Client: The target is a bacterial PsbP C-terminal domain-containing protein: MKRTIAALLCMMLGTGCATAYSLVEPRRAPIGDLYTVEPQIPWSAAKAGKMELWTVDGPALQAIRFINGLTDGDALFGGRDKEKRPKFRKAMTPTEIMEFVVDSLASSGLQKVEATNLRPEPFGDVPGFRFEMRFVYGGGLEGQGLVVGAVAKEKLYLIMYTGARAHYYAKHEEDVERLVRSVRMQ

The starting nanobody is: QVQLVESGGGSAQPGGSLRLSCAVSGSIFILFSMGWFRQAPGKQRELVARINSFSGRTNYADSVKGRFTISRDNGWNTVYLQSNSLKPEDSAVYYCNVALDGSSSLEEYDYWGQGTQVTVSS

In silico complex, binder last:
Amino acid sequence: MKRTIAALLCMMLGTGCATAYSLVEPRRAPIGDLYTVEPQIPWSAAKAGKMELWTVDGPALQAIRFINGLTDGDALFGGRDKEKRPKFRKAMTPTEIMEFVVDSLASSGLQKVEATNLRPEPFGDVPGFRFEMRFVYGGGLEGQGLVVGAVAKEKLYLIMYTGARAHYYAKHEEDVERLVRSVRMQ
Amino acid sequence: QVQLVESGGGSAQPGGSLRLSCAVSGSIFILFSMGWFRQAPGKQRELVARINSFSGRTNYADSVKGRFTISRDNGWNTVYLQSNSLKPEDSAVYYCNVALDGSSSLEEYDYWGQGTQVTVSS
Repeated sequence: MKRTIAALLCMMLGTGCATAYSLVEPRRAPIGDLYTVEPQIPWSAAKAGKMELWTVDGPALQAIRFINGLTDGDALFGGRDKEKRPKFRKAMTPTEIMEFVVDSLASSGLQKVEATNLRPEPFGDVPGFRFEMRFVYGGGLEGQGLVVGAVAKEKLYLIMYTGARAHYYAKHEEDVERLVRSVRMQ
Repeated sequence: QVQLVESGGGSAQPGGSLRLSCAVSGSIFILFSMGWFRQAPGKQRELVARINSFSGRTNYADSVKGRFTISRDNGWNTVYLQSNSLKPEDSAVYYCNVALDGSSSLEEYDYWGQGTQVTVSS
């Protein structure tokens, strides 16, 4: 009854209720065809090619990005200068993958990108890695990040959490940590 | 599927201002950049302004630097172009654009709006 009234009002007003986002309920959810995760809170999701983005406060403030299977020669982000964009290579070590991510973020226009604490961490039941980041957004806002990932079947999979350092990163940091620990391979 | 809807066009006097908006809906708009292009009759379509979706870095055509400002909301649902100090040569159809080529060569995923007319009196 009340849910129907709210939905009808939104549609009857003809507002811009349509969004690029869909609801992710706080229950086990598939990420591509490779694994599942179990969010503890609701998220808003958008998908593009090999990338899926989840956010609560809007991606300008904080977001999880799932990068789902870069192949040999793929860039992390697009750009005008294909020759200068960092490329993933299937034989990269975790150190080289960390450098690839840092270089890709810098190429996107993030400033002062620094990564620390690279270490092994299982990704579900496969060998993986984890590191943290600090950076500055193009407008001067200080940011923070967490990257976990693995190479499986010669493809790179990443979970990248980023957000504004002062408030928005920390606001959902524990929920993201639980999400990362919940990875289950399919 | 991404859908782009421009608004805020219209007529202005020289020295005036208009604020263009681009509502982005559908599955994806966020991987590489959002921007504005324009095309005057008999001319080629040209970049006006672009904002990188991840970093927020902006890029402007030389002809509009200092007069136009691109921005977006926190949810990346709307991209704005604040167009100040308008000149007759700014008259054109303005198109919103989203580029989706993030990690692969998917050139056919660039999306365009239908355009909104800006007319500045001469």

Where do they meet?

Consultant: The binder's CDR1 rests on a mostly nonpolar patch including target Y21, A46, M51 and L53, while CDR2 reaches target F77 and the S108 to L110 stretch. Numbering is sequential along each chain, rather than by an antibody scheme. All structures and binding changes here are predicted, not measured.

Client: How do S55D and S103R affect the binder?

Consultant: This candidate probably underperforms the start by far. Binder S55 hydrogen-bonds to the backbone of target S108 and G138, while binder S103 grazes target K50. No reliable placement remains, perhaps because aspartate's charge fits poorly beside backbone oxygens.

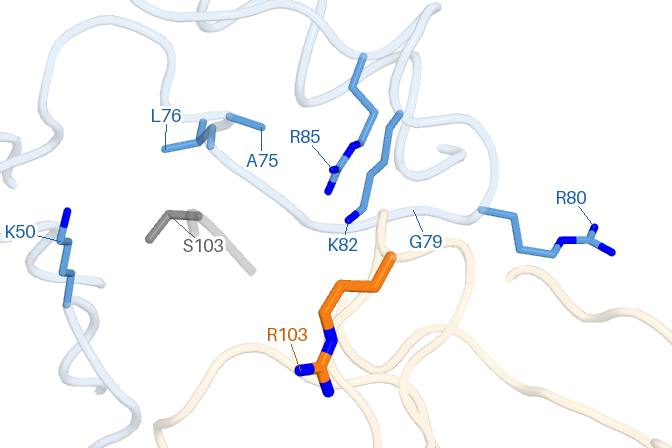
S103R, overlaid on the earlier pose near target K50 and R80, with the old side chain gray, the new orange and target residues blue. Each close-up shows one of several predicted models, with close polar atoms joined by dashes; the text counts only contacts that most of the models share.

Client: Could S55T and G102I tighten the hold?

Consultant: No, a looser hold is predicted, with no dependable pose. Threonine keeps the hydroxyl, but its methyl may crowd target G109 and L110. Isoleucine also adds bulk where glycine skims target G78.

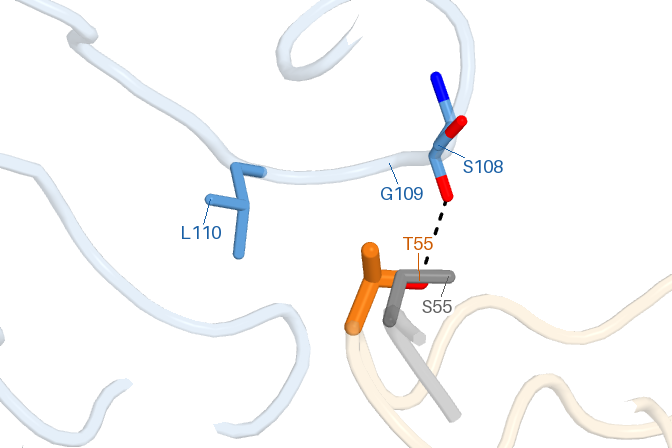
S55T beside target S108, G109 and L110.

Client: How does N52D with F54I stack up?

Consultant: Ahead in predicted binding, so it becomes the working design. Binder F54 lies against target R65, F77, L105 and L110; isoleucine keeps F77 and L110 and adds S108. A smaller hydrophobe may fit better, though N52D could contribute despite only brushing target S108 before and after.

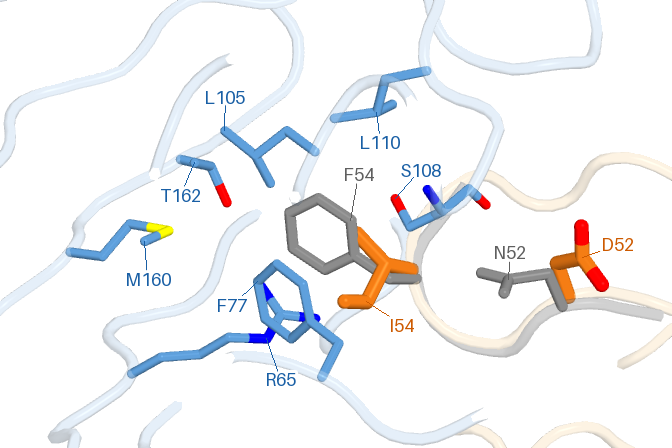
F54I and N52D among target R65, F77, S108 and L110.

Client: What do I28L and S55L do?

Consultant: They probably fall far short of the working design. Binder I28 hardly meets target A20, but leucine at 55 removes the hydroxyl that bonds to target S108, which may explain the uncertain placement.

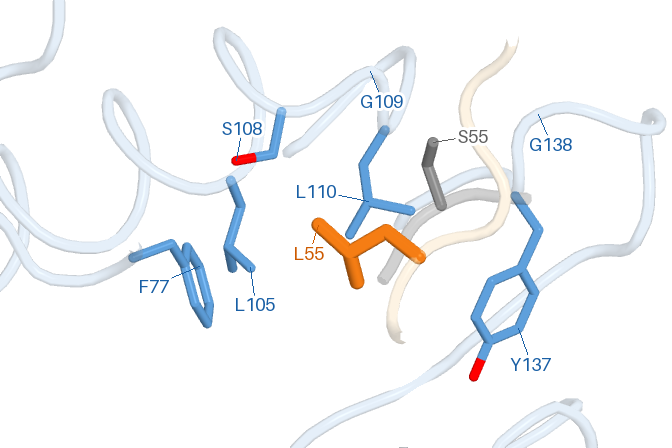
S55L near target S108, L110 and G138.

Client: Could S27R and R57S strengthen the grip?

Consultant: No, a much weaker grip is expected. Binder S27 skims target A20, A46 and K47, and binder R57 leans on target G109. The candidate has no clear pose; possibly the new arginine repels target K47.

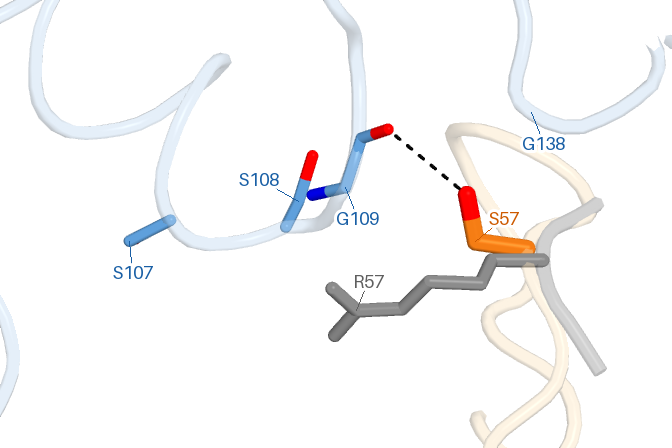
R57S beside target S108, G109 and G138.

Client: Where does E108Y with D110E stand?

Consultant: Far behind, as modelled. Binder E108 and D110 form salt bridges with target K82 and R80, respectively. Tyrosine removes one charge and glutamate moves the other outward, plausibly why no convincing pose emerges.

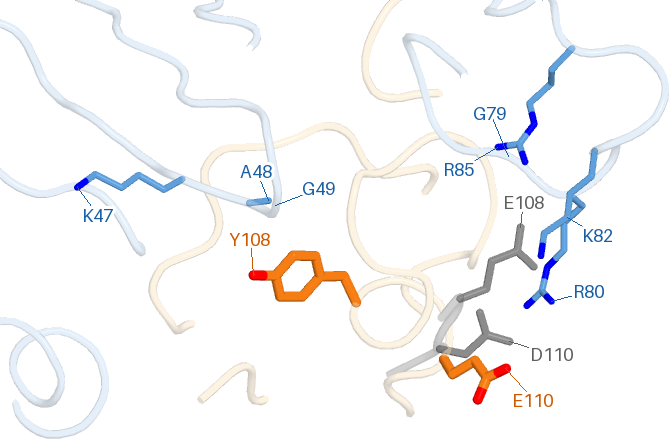
E108Y and D110E, overlaid on the earlier pose near target R80 and K82.

Client: What is the effect of E108P and D110I?

Consultant: They probably underperform badly. Neither can form those salt bridges, proline may distort the loop, and the placement is unresolved.

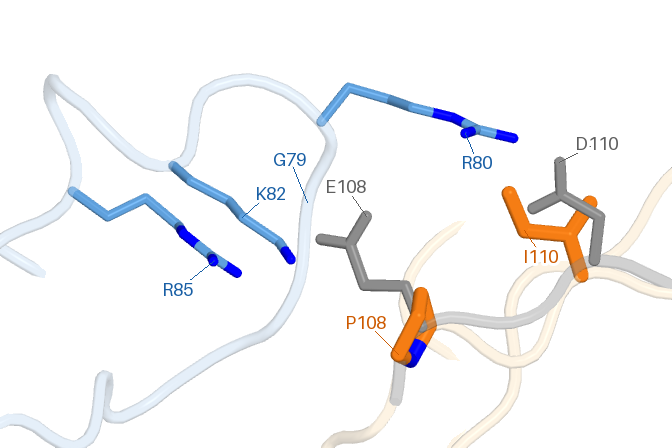
E108P and D110I, overlaid on the earlier pose near target R80, K82 and R85.

Client: Could S27D and S104V give a tighter hold?

Consultant: No, a far looser one is predicted, without a trustworthy pose. Binder S27 only grazes its patch, as does binder S104 at target D74, so the contacts do not explain the drop.

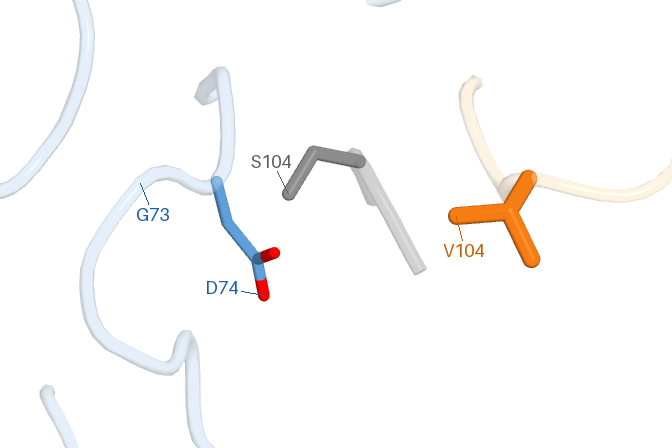
S104V, overlaid on the earlier pose near target G73 and D74.

Client: How does L31Y with D101T compare?

Consultant: Far behind in predicted binding. Binder D101 pairs with target R85 and hydrogen-bonds to the target's G79 backbone, while binder L31 brushes target A48. Lost charge or added bulk could explain why the pose becomes doubtful.

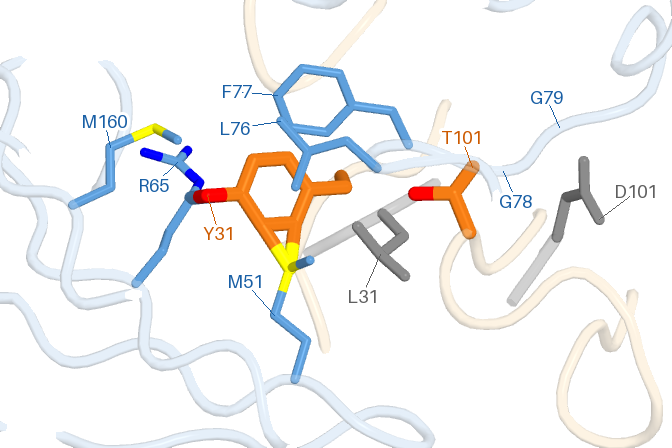
D101T and L31Y near target M51, F77, G78 and G79.

Client: How do I54V and D110A affect things?

Consultant: The candidate probably does much worse, and cannot be placed reliably. Valine offers less surface to target F77, S108 and L110, and alanine gives up the bridge to target R80. Either could matter.

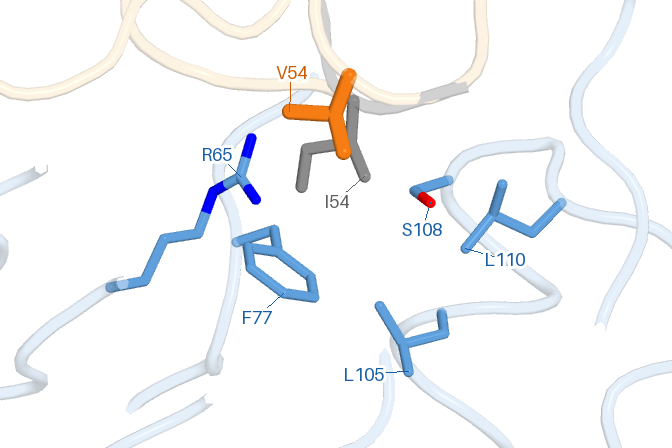
I54V, overlaid on the earlier pose near target F77, S108 and L110.

Client: Might S27T and S105D firm up the hold?

Consultant: No, the computed hold is looser. Threonine keeps serine's faint contacts with target A20, A46 and K47, and binder position 105 has no lasting partner either way. The contacts offer no explanation.

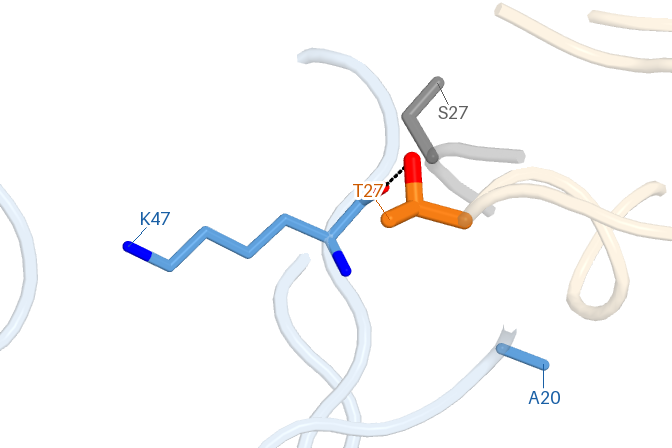
S27T beside target A20 and K47.

Client: How does D101E with S103Q stack up?

Consultant: Ahead, by prediction, and both replacements join the working design. Yet glutamate loses aspartate's bonds to target G79 and R85, and glutamine touches target K50 less than serine does. Elsewhere, binder S33 gains a hydrogen bond to target R80, and binder R50 settles against that same residue, so the benefit may be indirect.

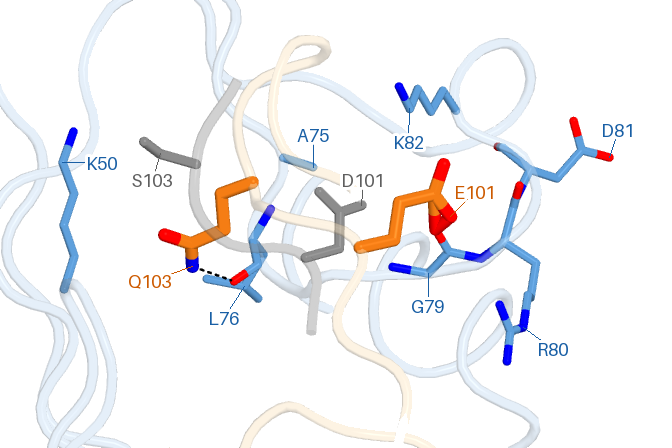
D101E and S103Q near target K50, G79, R80 and K82.

Client: What comes of R50S and S55T?

Consultant: They probably underperform by a wide margin, leaving the pose uncertain. Serine removes a like charge beside target R80, but also arginine's packing there. Threonine may again disturb the close fit at target S108 to L110.

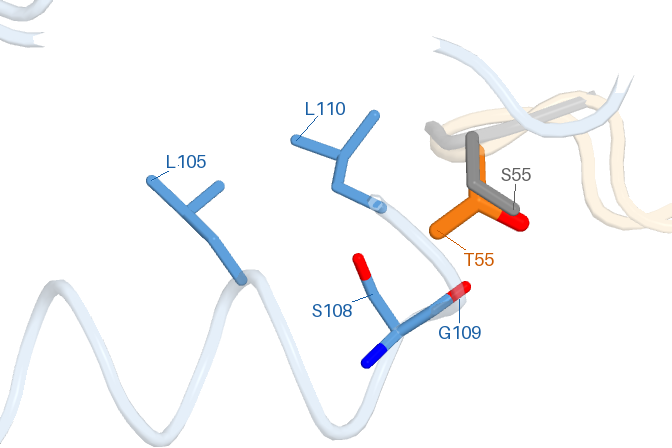
S55T, overlaid on the earlier pose near target S108, G109 and L110.

Client: Could D52S and S105V improve the grip?

Consultant: No, a much looser grip is expected, with no settled placement. Binder D52 only skims target S108 and binder S105 has no steady partner, so the cause is unclear.

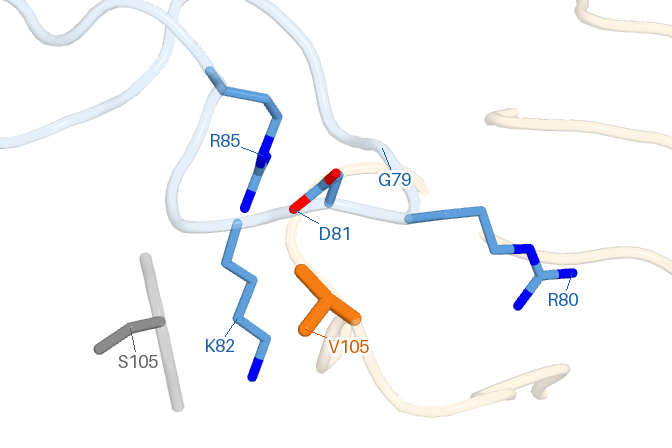
S105V, overlaid on the earlier pose near target R80, K82 and R85.

Client: Where does F29Y with I54Q land?

Consultant: Far behind in modelled binding. Binder F29 rests on target A20, and binder I54 on target F77 and S108. Both replacements bring polar groups into largely nonpolar contacts, perhaps why no firm pose appears.

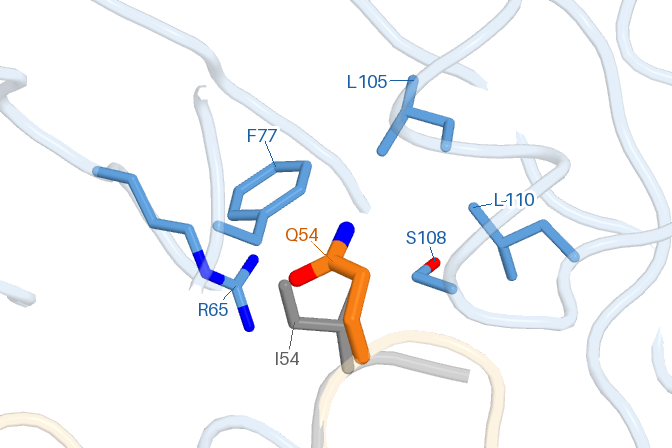
I54Q, overlaid on the earlier pose near target F77, S108 and L110.

Client: How do R57S and L100G affect the binder?

Consultant: They probably outperform the working design by far, and both are kept. Serine hydrogen-bonds to the target's G109 backbone, where arginine merely leans. Glycine lightly meets target G79 and R80, whereas leucine has no steady contact.

The pose shifts: binder L31 gains a backbone bond to target G78, and binder S27 and D52 press on target A46 and S108, respectively. Binder S33 releases target R80, and binder N74 releases target A60 and L61. Since R57S fares badly alongside S27R, its partner seems to matter, and neither replacement earns sole credit.

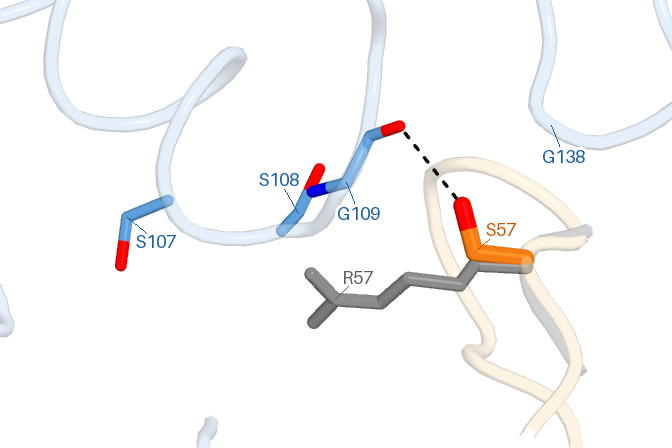
R57S near target S107, S108, G109 and G138.

Client: Could I30L and G56Q tighten the hold?

Consultant: No, a far looser hold is predicted. Binder I30 nestles among target A46, K47, A48, M51 and L53; leucine keeps only A46 and adds Y21. Glutamine reaches target A60, whereas glycine grazes target G138. Binder L31 and Q103 also lose their bonds to target G78 and K50, so the new contacts seem not to repay the losses.

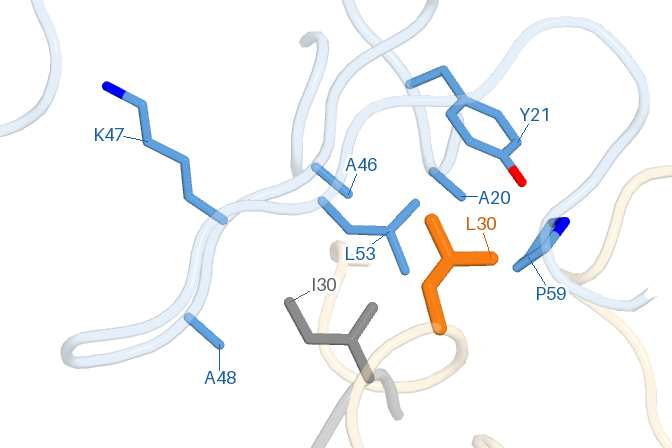
I30L among target Y21, A46, A48 and L53.

Client: Which design is best overall?

Consultant: The one carrying N52D, F54I, R57S, L100G, D101E and S103Q, predicted to bind far better than the start: QVQLVESGGGSAQPGGSLRLSCAVSGSIFILFSMGWFRQAPGKQRELVARIDSISGSTNYADSVKGRFTISRDNGWNTVYLQSNSLKPEDSAVYYCNVAGEGQSSLEEYDYWGQGTQVTVSS

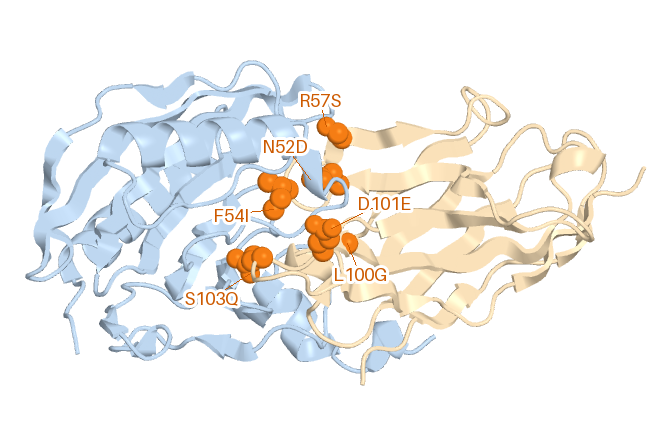
The whole final complex, with the target pale blue, the binder pale orange and side chains that differ from the start as orange spheres.

Client: What does this target want from a binder?

Consultant: The predictions favor hydrophobic side chains at binder 29 to 31, covering target Y21, A48, M51 and L53, with isoleucine at 30. In CDR2 they favor isoleucine at 54 against target F77, and small hydroxyl side chains at 55 and 57 that bond to the target's backbone.

In CDR3 they favor glycine at 100 and acids facing the target's basic residues: in the final complex, binder E101 pairs with target R85 and binder E108 with target K82. Binder Q103 adds hydrogen bonds to the backbone of target K50 and L76.

They argue against enlarging binder S55, making 29 and 54 more polar, reshaping 30 or stripping CDR3 of its acids. Because every candidate combines two replacements, each single-position preference remains an inference.